# Redesigning a minibinder against an HTH cro/C1-type protein

The target is an HTH cro/C1-type domain-containing protein from Acidobacteriota.

Target sequence: MTDKVKELRKSKGLTQKEFADILGININTVAQAESYRQNYTIKLLRKISEKFNVPMRWFFDEPGDLDDTGVYKILDRFDYKKKTKVKEIVERLDKAEIDDIDVIIQLLDKLTRK

Starting binder: SRILRQLRSLARNVGNPLARRYVRKAISIVEMMERDGTKDPDVAGLVKENIAKVTVLVFYDAANS

Modelled complex:
Amino acid sequence: MTDKVKELRKSKGLTQKEFADILGININTVAQAESYRQNYTIKLLRKISEKFNVPMRWFFDEPGDLDDTGVYKILDRFDYKKKTKVKEIVERLDKAEIDDIDVIIQLLDKLTRK
Amino acid sequence: SRILRQLRSLARNVGNPLARRYVRKAISIVEMMERDGTKDPDVAGLVKENIAKVTVLVFYDAANS
């Protein structure tokens, strides 16, 4: 994520000081993040996202990540019964509060212990 | 936290390197939320998206093992 923020700053042609000034933050915050001494907070990432009109997910995307198209291609290789079960689990994940997903994580762990 | 303990156990047990990568990403994001004391909806959604990818891959591997 820090490399993504630095990439964004450079793509706009901004110095660390100019970037900090636009965000209303101390230049030391930018310098420490770019030297990997301290990560940006989520609140600061939100501010960057809003100021530069970049979706929050972009900061967490990495080369080689499976996108939605790749996921659907895998799903298409399942038989109907398994595809339906996997889709049900994914829908429950989407609707659940983050604190309530532990049951699904436990299921996955159990399936992998073989 | 309980979620982190469960995710770390899953990371140790999943054999698929791609699935393990998504488990580790989910761990990293949860650690950020807990450290910062913030549950940003889009960031929480990213955790769930990574776990959804793990789900698909775990079921795929189970079918082909």

All structures and binding effects here are computed, not measured.

## Step 1: Y60E

Binder Tyr60, in helix 3, packs against target Ile74, Arg77 and Phe78 and hydrogen-bonds to the arginine. Y60E brings a predicted affinity gain and becomes the baseline. Glutamate still touches both hydrophobic residues and forms a salt bridge with Arg77, the likely source of the gain.

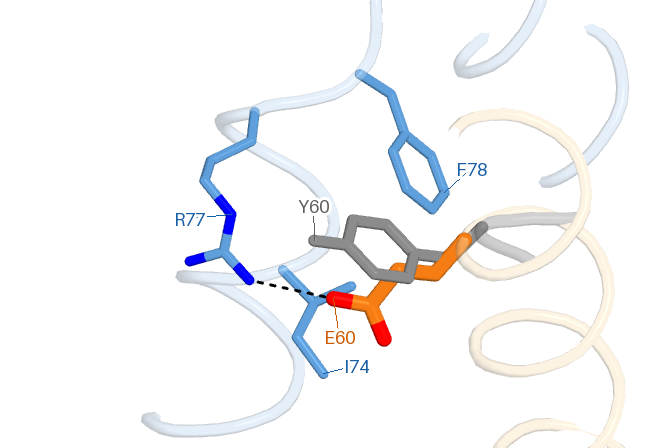
Y60E beside target Ile74, Arg77 and Phe78, with the old side chain gray, the new one orange and target residues blue. The close-ups each come from a single predicted structure, whose polar contacts are dashed; the description keeps to bonds found in a majority of the models.

## Step 2: I3K

Ile3, in binder helix 1, rests against target Asp99. Introducing I3K decreases predicted affinity, so the baseline stays. Lysine pairs with Asp99 and touches target Ile101, but an exposed salt bridge may not repay the loss of a hydrophobic side chain.

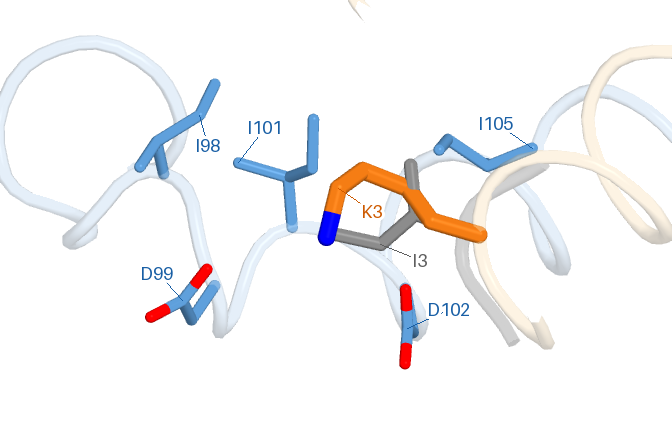
I3K with target Asp99 and Ile101.

## Step 3: L46F and A52T

In helix 3, Leu46 contacts target Arg57 and Phe60, while Ala52 meets target Val90. The predicted call is no real change, and neither is kept. Phenylalanine also reaches target Met56 and threonine stays on Val90, so the extra bulk seems merely tolerated.

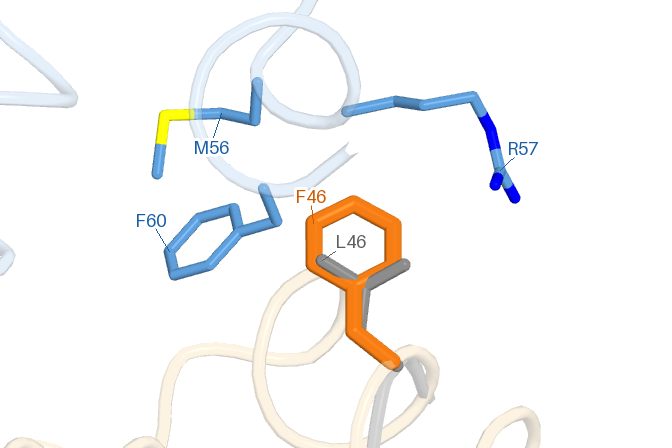
L46F with target Met56, Arg57 and Phe60.

## Step 4: Q6M and V58A

Binder Gln6 lies against target Ile105 and Gln106, and Val58 against target Thr112. Together these substitutions impair modelled binding and are dropped. Methionine adds contact with target Asp102, but alanine only grazes the target, so lost packing at position 58 is a plausible cause.

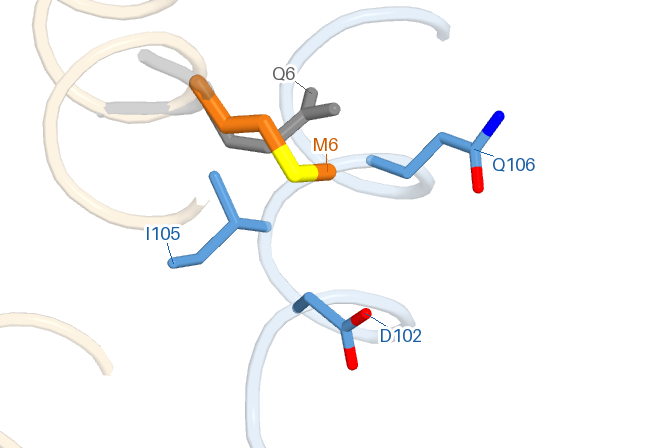
Q6M with target Asp102, Ile105 and Gln106.

## Step 5: L10K, Y22I and M33S

Binder Leu10 packs on target Ile105, Leu108 and Asp109. In helix 2, Tyr22 contacts target Asp65 and Leu66, and Met33 touches target Ile42. This trio leaves the binder neither more nor less potent in prediction and is set aside. Ile22 and Ser33 hardly reach the target, which a new salt bridge from Lys10 to Asp109 may offset.

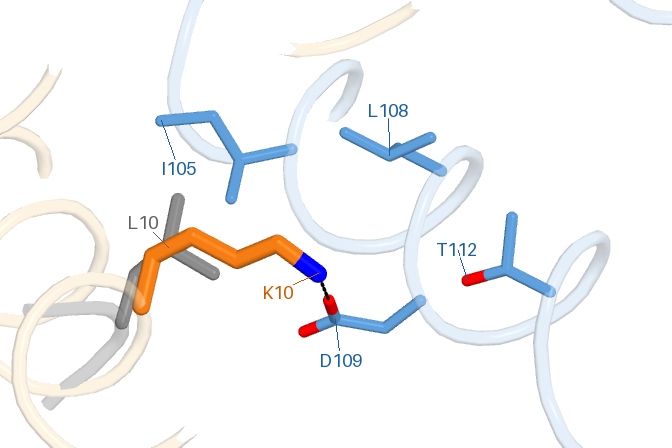
L10K with target Ile105, Leu108 and Asp109.

## Step 6: K25N and V47M

Binder Lys25 bonds to target Asp65 and the Phe60 backbone, while Val47 sits on target Ile98. The variant shows predicted parity, and the baseline holds. Asparagine makes no lasting contact, whereas methionine spans target Ile98 and Ile101, possibly balancing the loss.

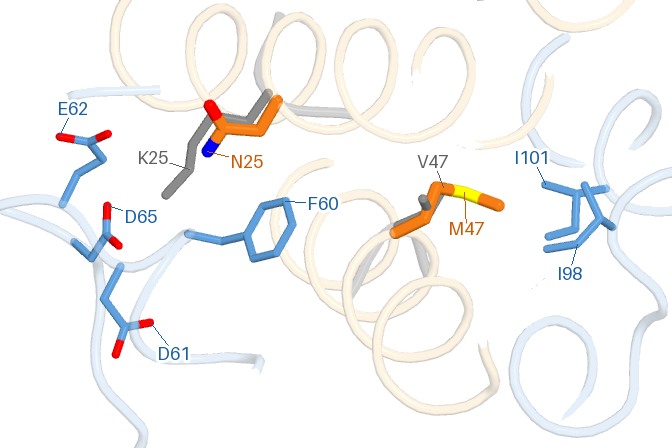
V47M and K25N with target Phe60, Asp65, Ile98 and Ile101.

## Step 7: L18F, D40N and K48L

Binder Leu18 touches target Leu66, and loop residue Asp40 pairs with target Arg46. Lys48 packs on target Leu93 and hydrogen-bonds to the backbone of Asp94 and Ala96. Introducing all three lowers predicted affinity, so none is kept. Leu48 finds target Ala96 and Ile101, but the hydrogen bonds, salt bridge and Leu66 contact vanish. Any of these losses could matter.

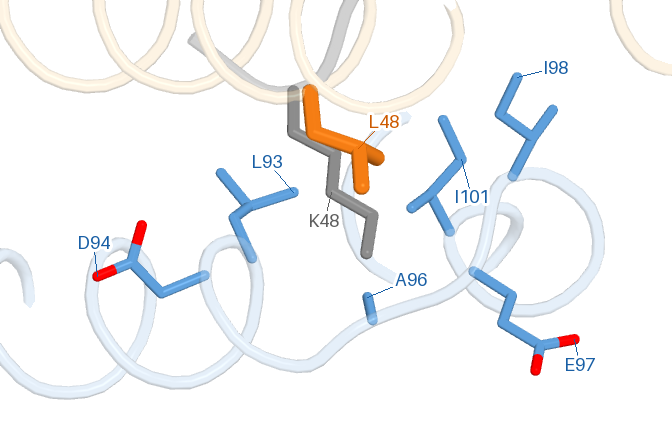
K48L with target Leu93, Asp94, Ala96 and Ile101.

## Step 8: L7N, K25R and E49D

Binder Leu7 contacts target Ile105, Lys25 bonds to target Phe60 and Asp65, and Glu49 pairs with target Arg57. The computed verdict is little change, and the baseline stands. Each replacement keeps its predecessor's partners and charge, which probably explains the tie.

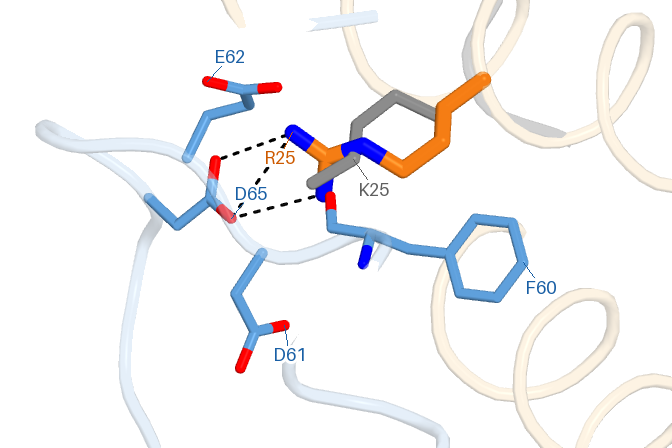
K25R with target Phe60 and Asp65.

## Step 9: K48R and A63S

Binder Lys48 bonds to the target backbone at Asp94 and Ala96, and Ala63 packs on target Lys82. The pair impairs predicted binding and is discarded. Arginine retains only the Ala96 bond and serine scarcely meets Lys82, so either could contribute.

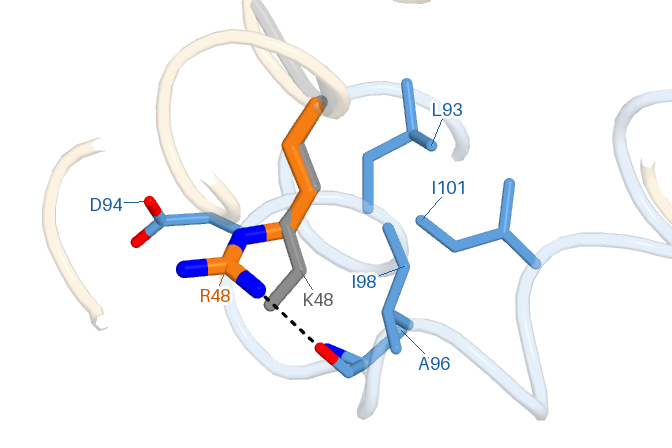
K48R with target Asp94 and Ala96.

## Step 10: V47K

Binder Val47 packs on target Ile98. V47K renders the binder far less potent in prediction and is rejected. Lysine leaves Ile98, touches target Ile101 and pairs with Asp102. Since methionine was tolerated in step 6, the likely problem is placing a charge among hydrophobic residues.

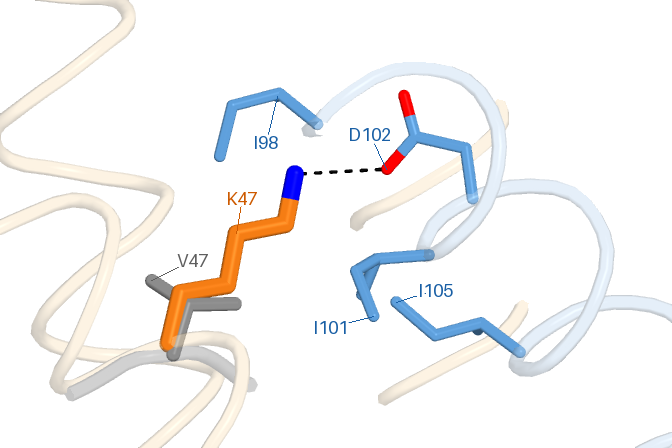
V47K with target Ile98, Ile101 and Asp102.

## Step 11: E60W

Binder Glu60 touches target Ile74 and Phe78 and pairs with Arg77. E60W gives a predicted affinity loss, so glutamate stays. Tryptophan packs on the same residues without the salt bridge, suggesting again that charge matters more here than an aromatic ring.

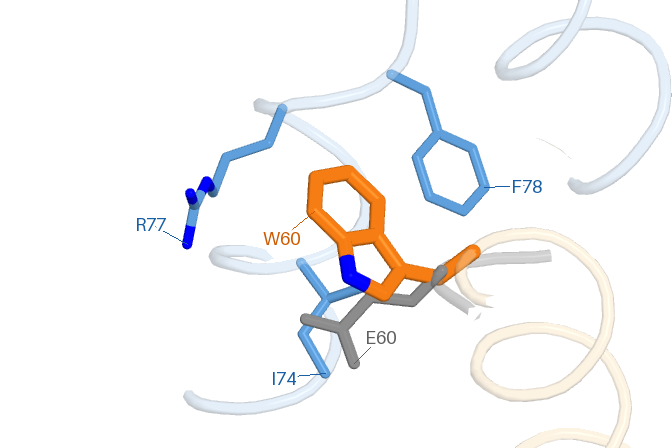
E60W with target Ile74, Arg77 and Phe78.

## Step 12: Q6L, N13T and R21W

Binder Gln6 contacts target Ile105 and Gln106, Asn13 hydrogen-bonds to target Asp109, and Arg21 bonds to the target loop at Gly64 and Asp65. Introducing the three increases predicted affinity, making this the baseline.

Leu6 extends to target Asp102. Thr13 keeps the Asp109 bond, adds another to target Thr112 and touches Arg113. Trp21 lies across target Glu62, Gly64 and Asp65. Broader packing and the added hydrogen bond may all help, though no substitution can be singled out.

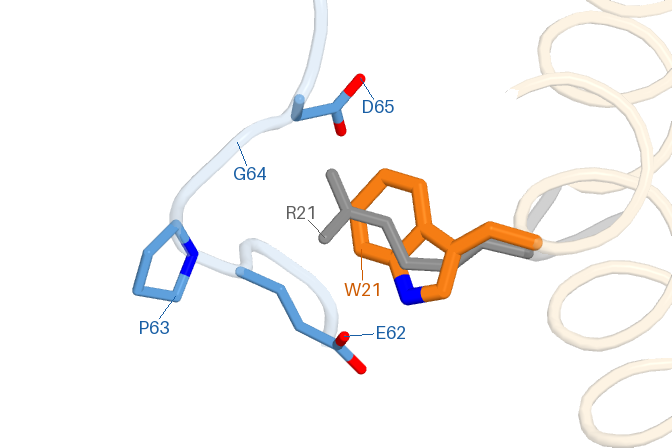
R21W with target Glu62, Gly64 and Asp65.

## Step 13: R2T, M32I and K53R

Binder Arg2 bonds to target Asp102 and Gln106, and Met32 packs on target Met1, Ile42 and Phe60. Lys53 engages target Asp65, Leu66 and Val71. The predicted call is weaker binding, and the baseline remains. The salt bridges to Asp102 and Asp65 disappear, Ile32 reaches only Ile42, and Arg53 sits near the like charge of target Arg57. Each is a plausible cost.

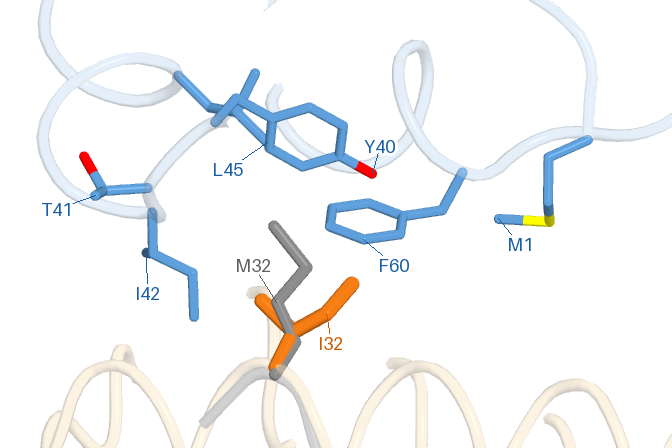
M32I with target Met1, Ile42 and Phe60.

## Step 14: L46W and F59Q

Binder Leu46 contacts target Arg57 and Phe60. Phe59 nestles among target Phe78, Lys82, Lys85, Val86, Ile89 and Leu111. Together the substitutions severely impair modelled binding and are dropped. Trp46 adds target Met56, as phenylalanine did, while Gln59 packs only on Phe78 and Val86. An underfilled hydrophobic pocket is the likelier cause, though tryptophan's bulk may contribute.

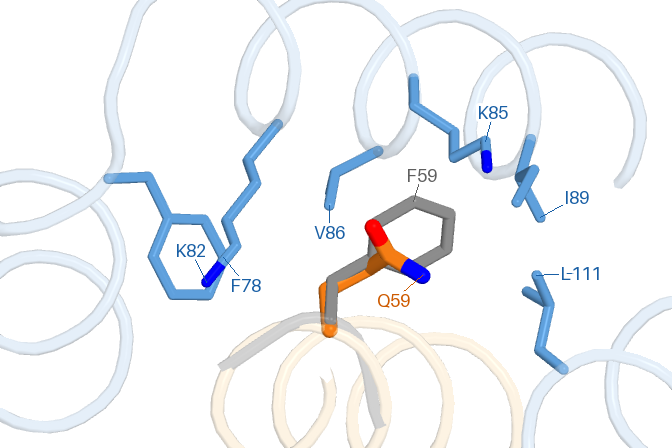
F59Q with target Phe78, Val86, Ile89 and Leu111.

## Step 15: K48R, V56I and E60K

Binder Lys48 bonds to the target backbone at Leu93, Asp94 and Ala96. Val56 packs on target Ile74 and Leu75, and Glu60 pairs with target Arg77. The combination makes the binder less potent in prediction and is not kept. Arg48 again bonds only to Ala96, and Ile56 trades Leu75 for target Val71, Tyr72 and Phe78. Lys60 cannot pair with Arg77, which probably costs some of the predicted affinity.

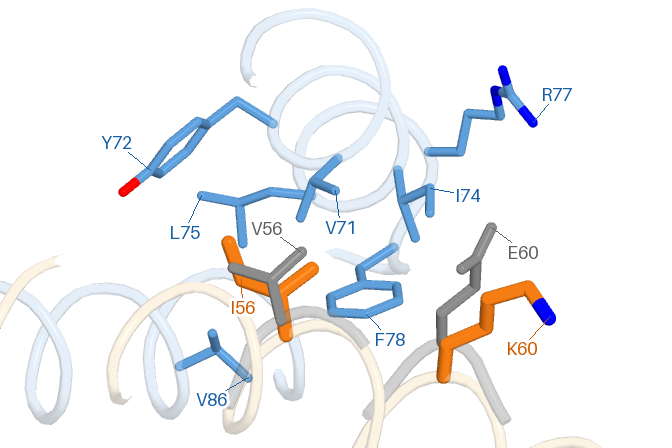
V56I and E60K with target Ile74, Leu75, Arg77 and Phe78.

## Step 16: M32I and A52T

Binder Met32 spans target Met1, Ile42 and Phe60, and Ala52 touches target Val90. The result is a predicted affinity loss, so the baseline stays. Threonine keeps its contact, but the shorter, branched isoleucine again loses Met1 and Phe60. With A52T tolerated in step 3, suspicion falls on M32I.

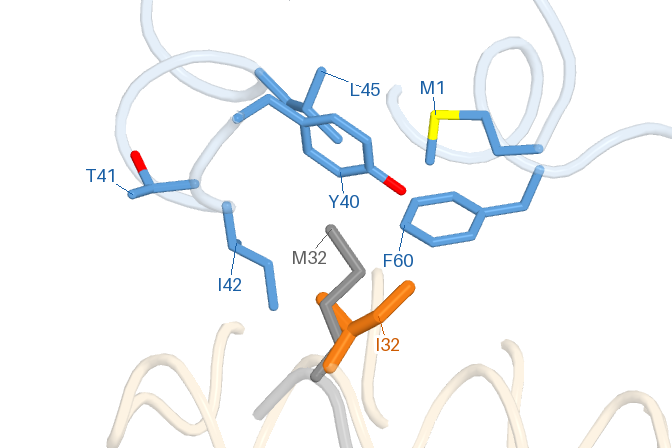
M32I with target Met1, Ile42 and Phe60.

## Step 17: F59H

Binder Phe59 occupies the pocket between target Phe78 and Leu111. Introducing F59H decreases predicted affinity, and phenylalanine stays. Histidine keeps target Phe78, Lys82 and Val86 but loses Lys85, Ile89 and Leu111. Like glutamine, it seems too small and polar for this site.

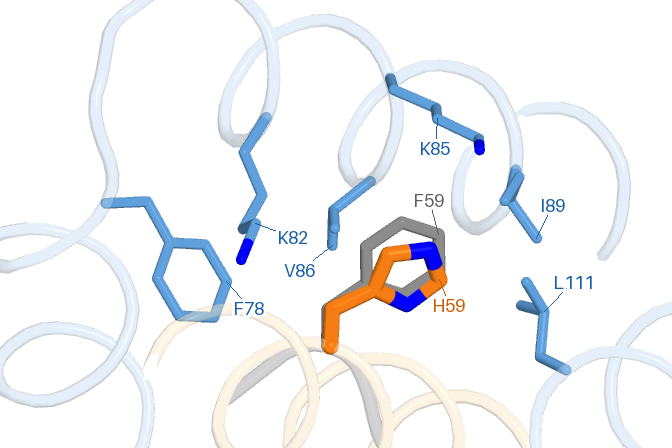
F59H with target Phe78, Val86, Ile89 and Leu111.

## Step 18: K39R and K48P

Binder loop residue Lys39 touches target Ile98 and pairs with Asp99, while Lys48 bonds to the target backbone at Leu93, Asp94 and Ala96. The prediction shows essentially no change, and neither is adopted. Arginine preserves its contacts, and proline packs on target Leu93, Ala96 and Ile101. Lysine's hydrogen bonds therefore appear replaceable.

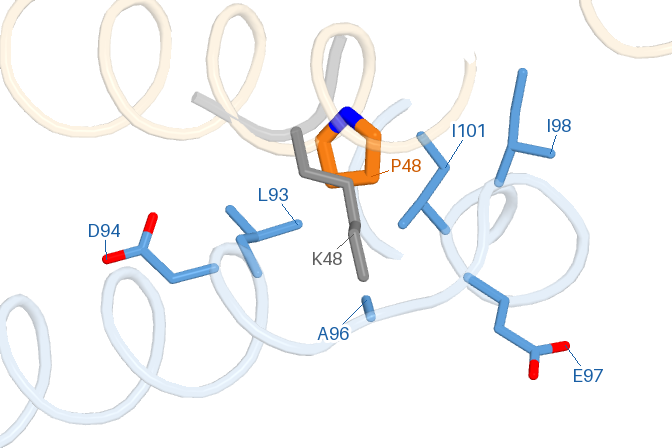
K48P with target Leu93, Ala96 and Ile101.

## Step 19: E49Q and A62L

Binder Glu49 pairs with target Arg57, and the backbone of Ala62 hydrogen-bonds to target Lys82. Together the substitutions improve predicted binding and are kept. Gln49 has no steady target contact and Leu62 makes the same backbone bond, so the contacts do not explain the gain.

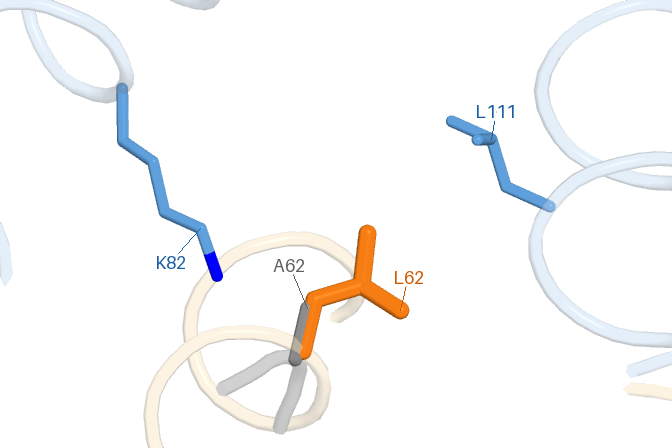
A62L with target Lys82 and Leu111.

## The final design

The best design carries Q6L, N13T, R21W, E49Q, Y60E and A62L. It is predicted to bind far better than the starting binder, with a confidently modelled interface.

Final binder: SRILRLLRSLARTVGNPLARWYVRKAISIVEMMERDGTKDPDVAGLVKQNIAKVTVLVFEDLANS

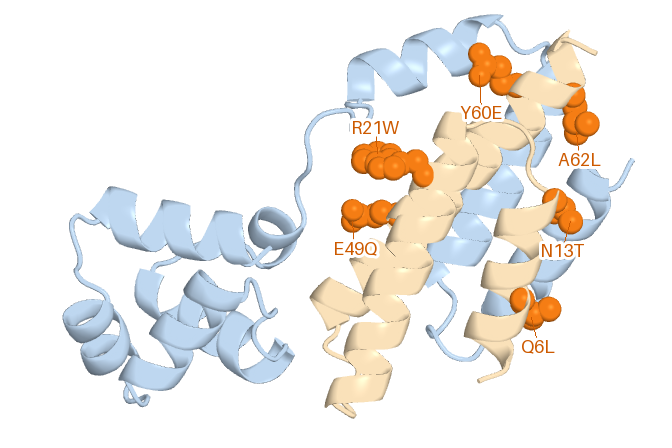
The final complex, with the target pale blue, the binder pale orange and changed side chains as orange spheres.

## What this target wants

The predictions favor hydrophobic anchors on binder helix 3: phenylalanine at 59, in the pocket lined by target Phe78, Val86, Ile89 and Leu111, and a nonpolar residue at 47 against target Ile98. Binder position 60 does best with glutamate facing target Arg77. These preferences have the firmest support, because each position was changed alone.

Grouped substitutions suggest keeping binder Met32 against target Met1, Ile42 and Phe60. They also favor Leu6, Thr13 and Trp21 as a set, packing along the target's last helix and its Glu62 to Asp65 loop, and Gln49 with Leu62 as a pair. Binder position 48 accepts lysine or proline, while variants with arginine or leucine fare worse.

The predictions argue against polar residues at binder position 59, bulky aromatics or a positive charge at 60, and lysine at 3 or 47, where a new salt bridge does not appear to make up for the hydrophobic side chain it replaces.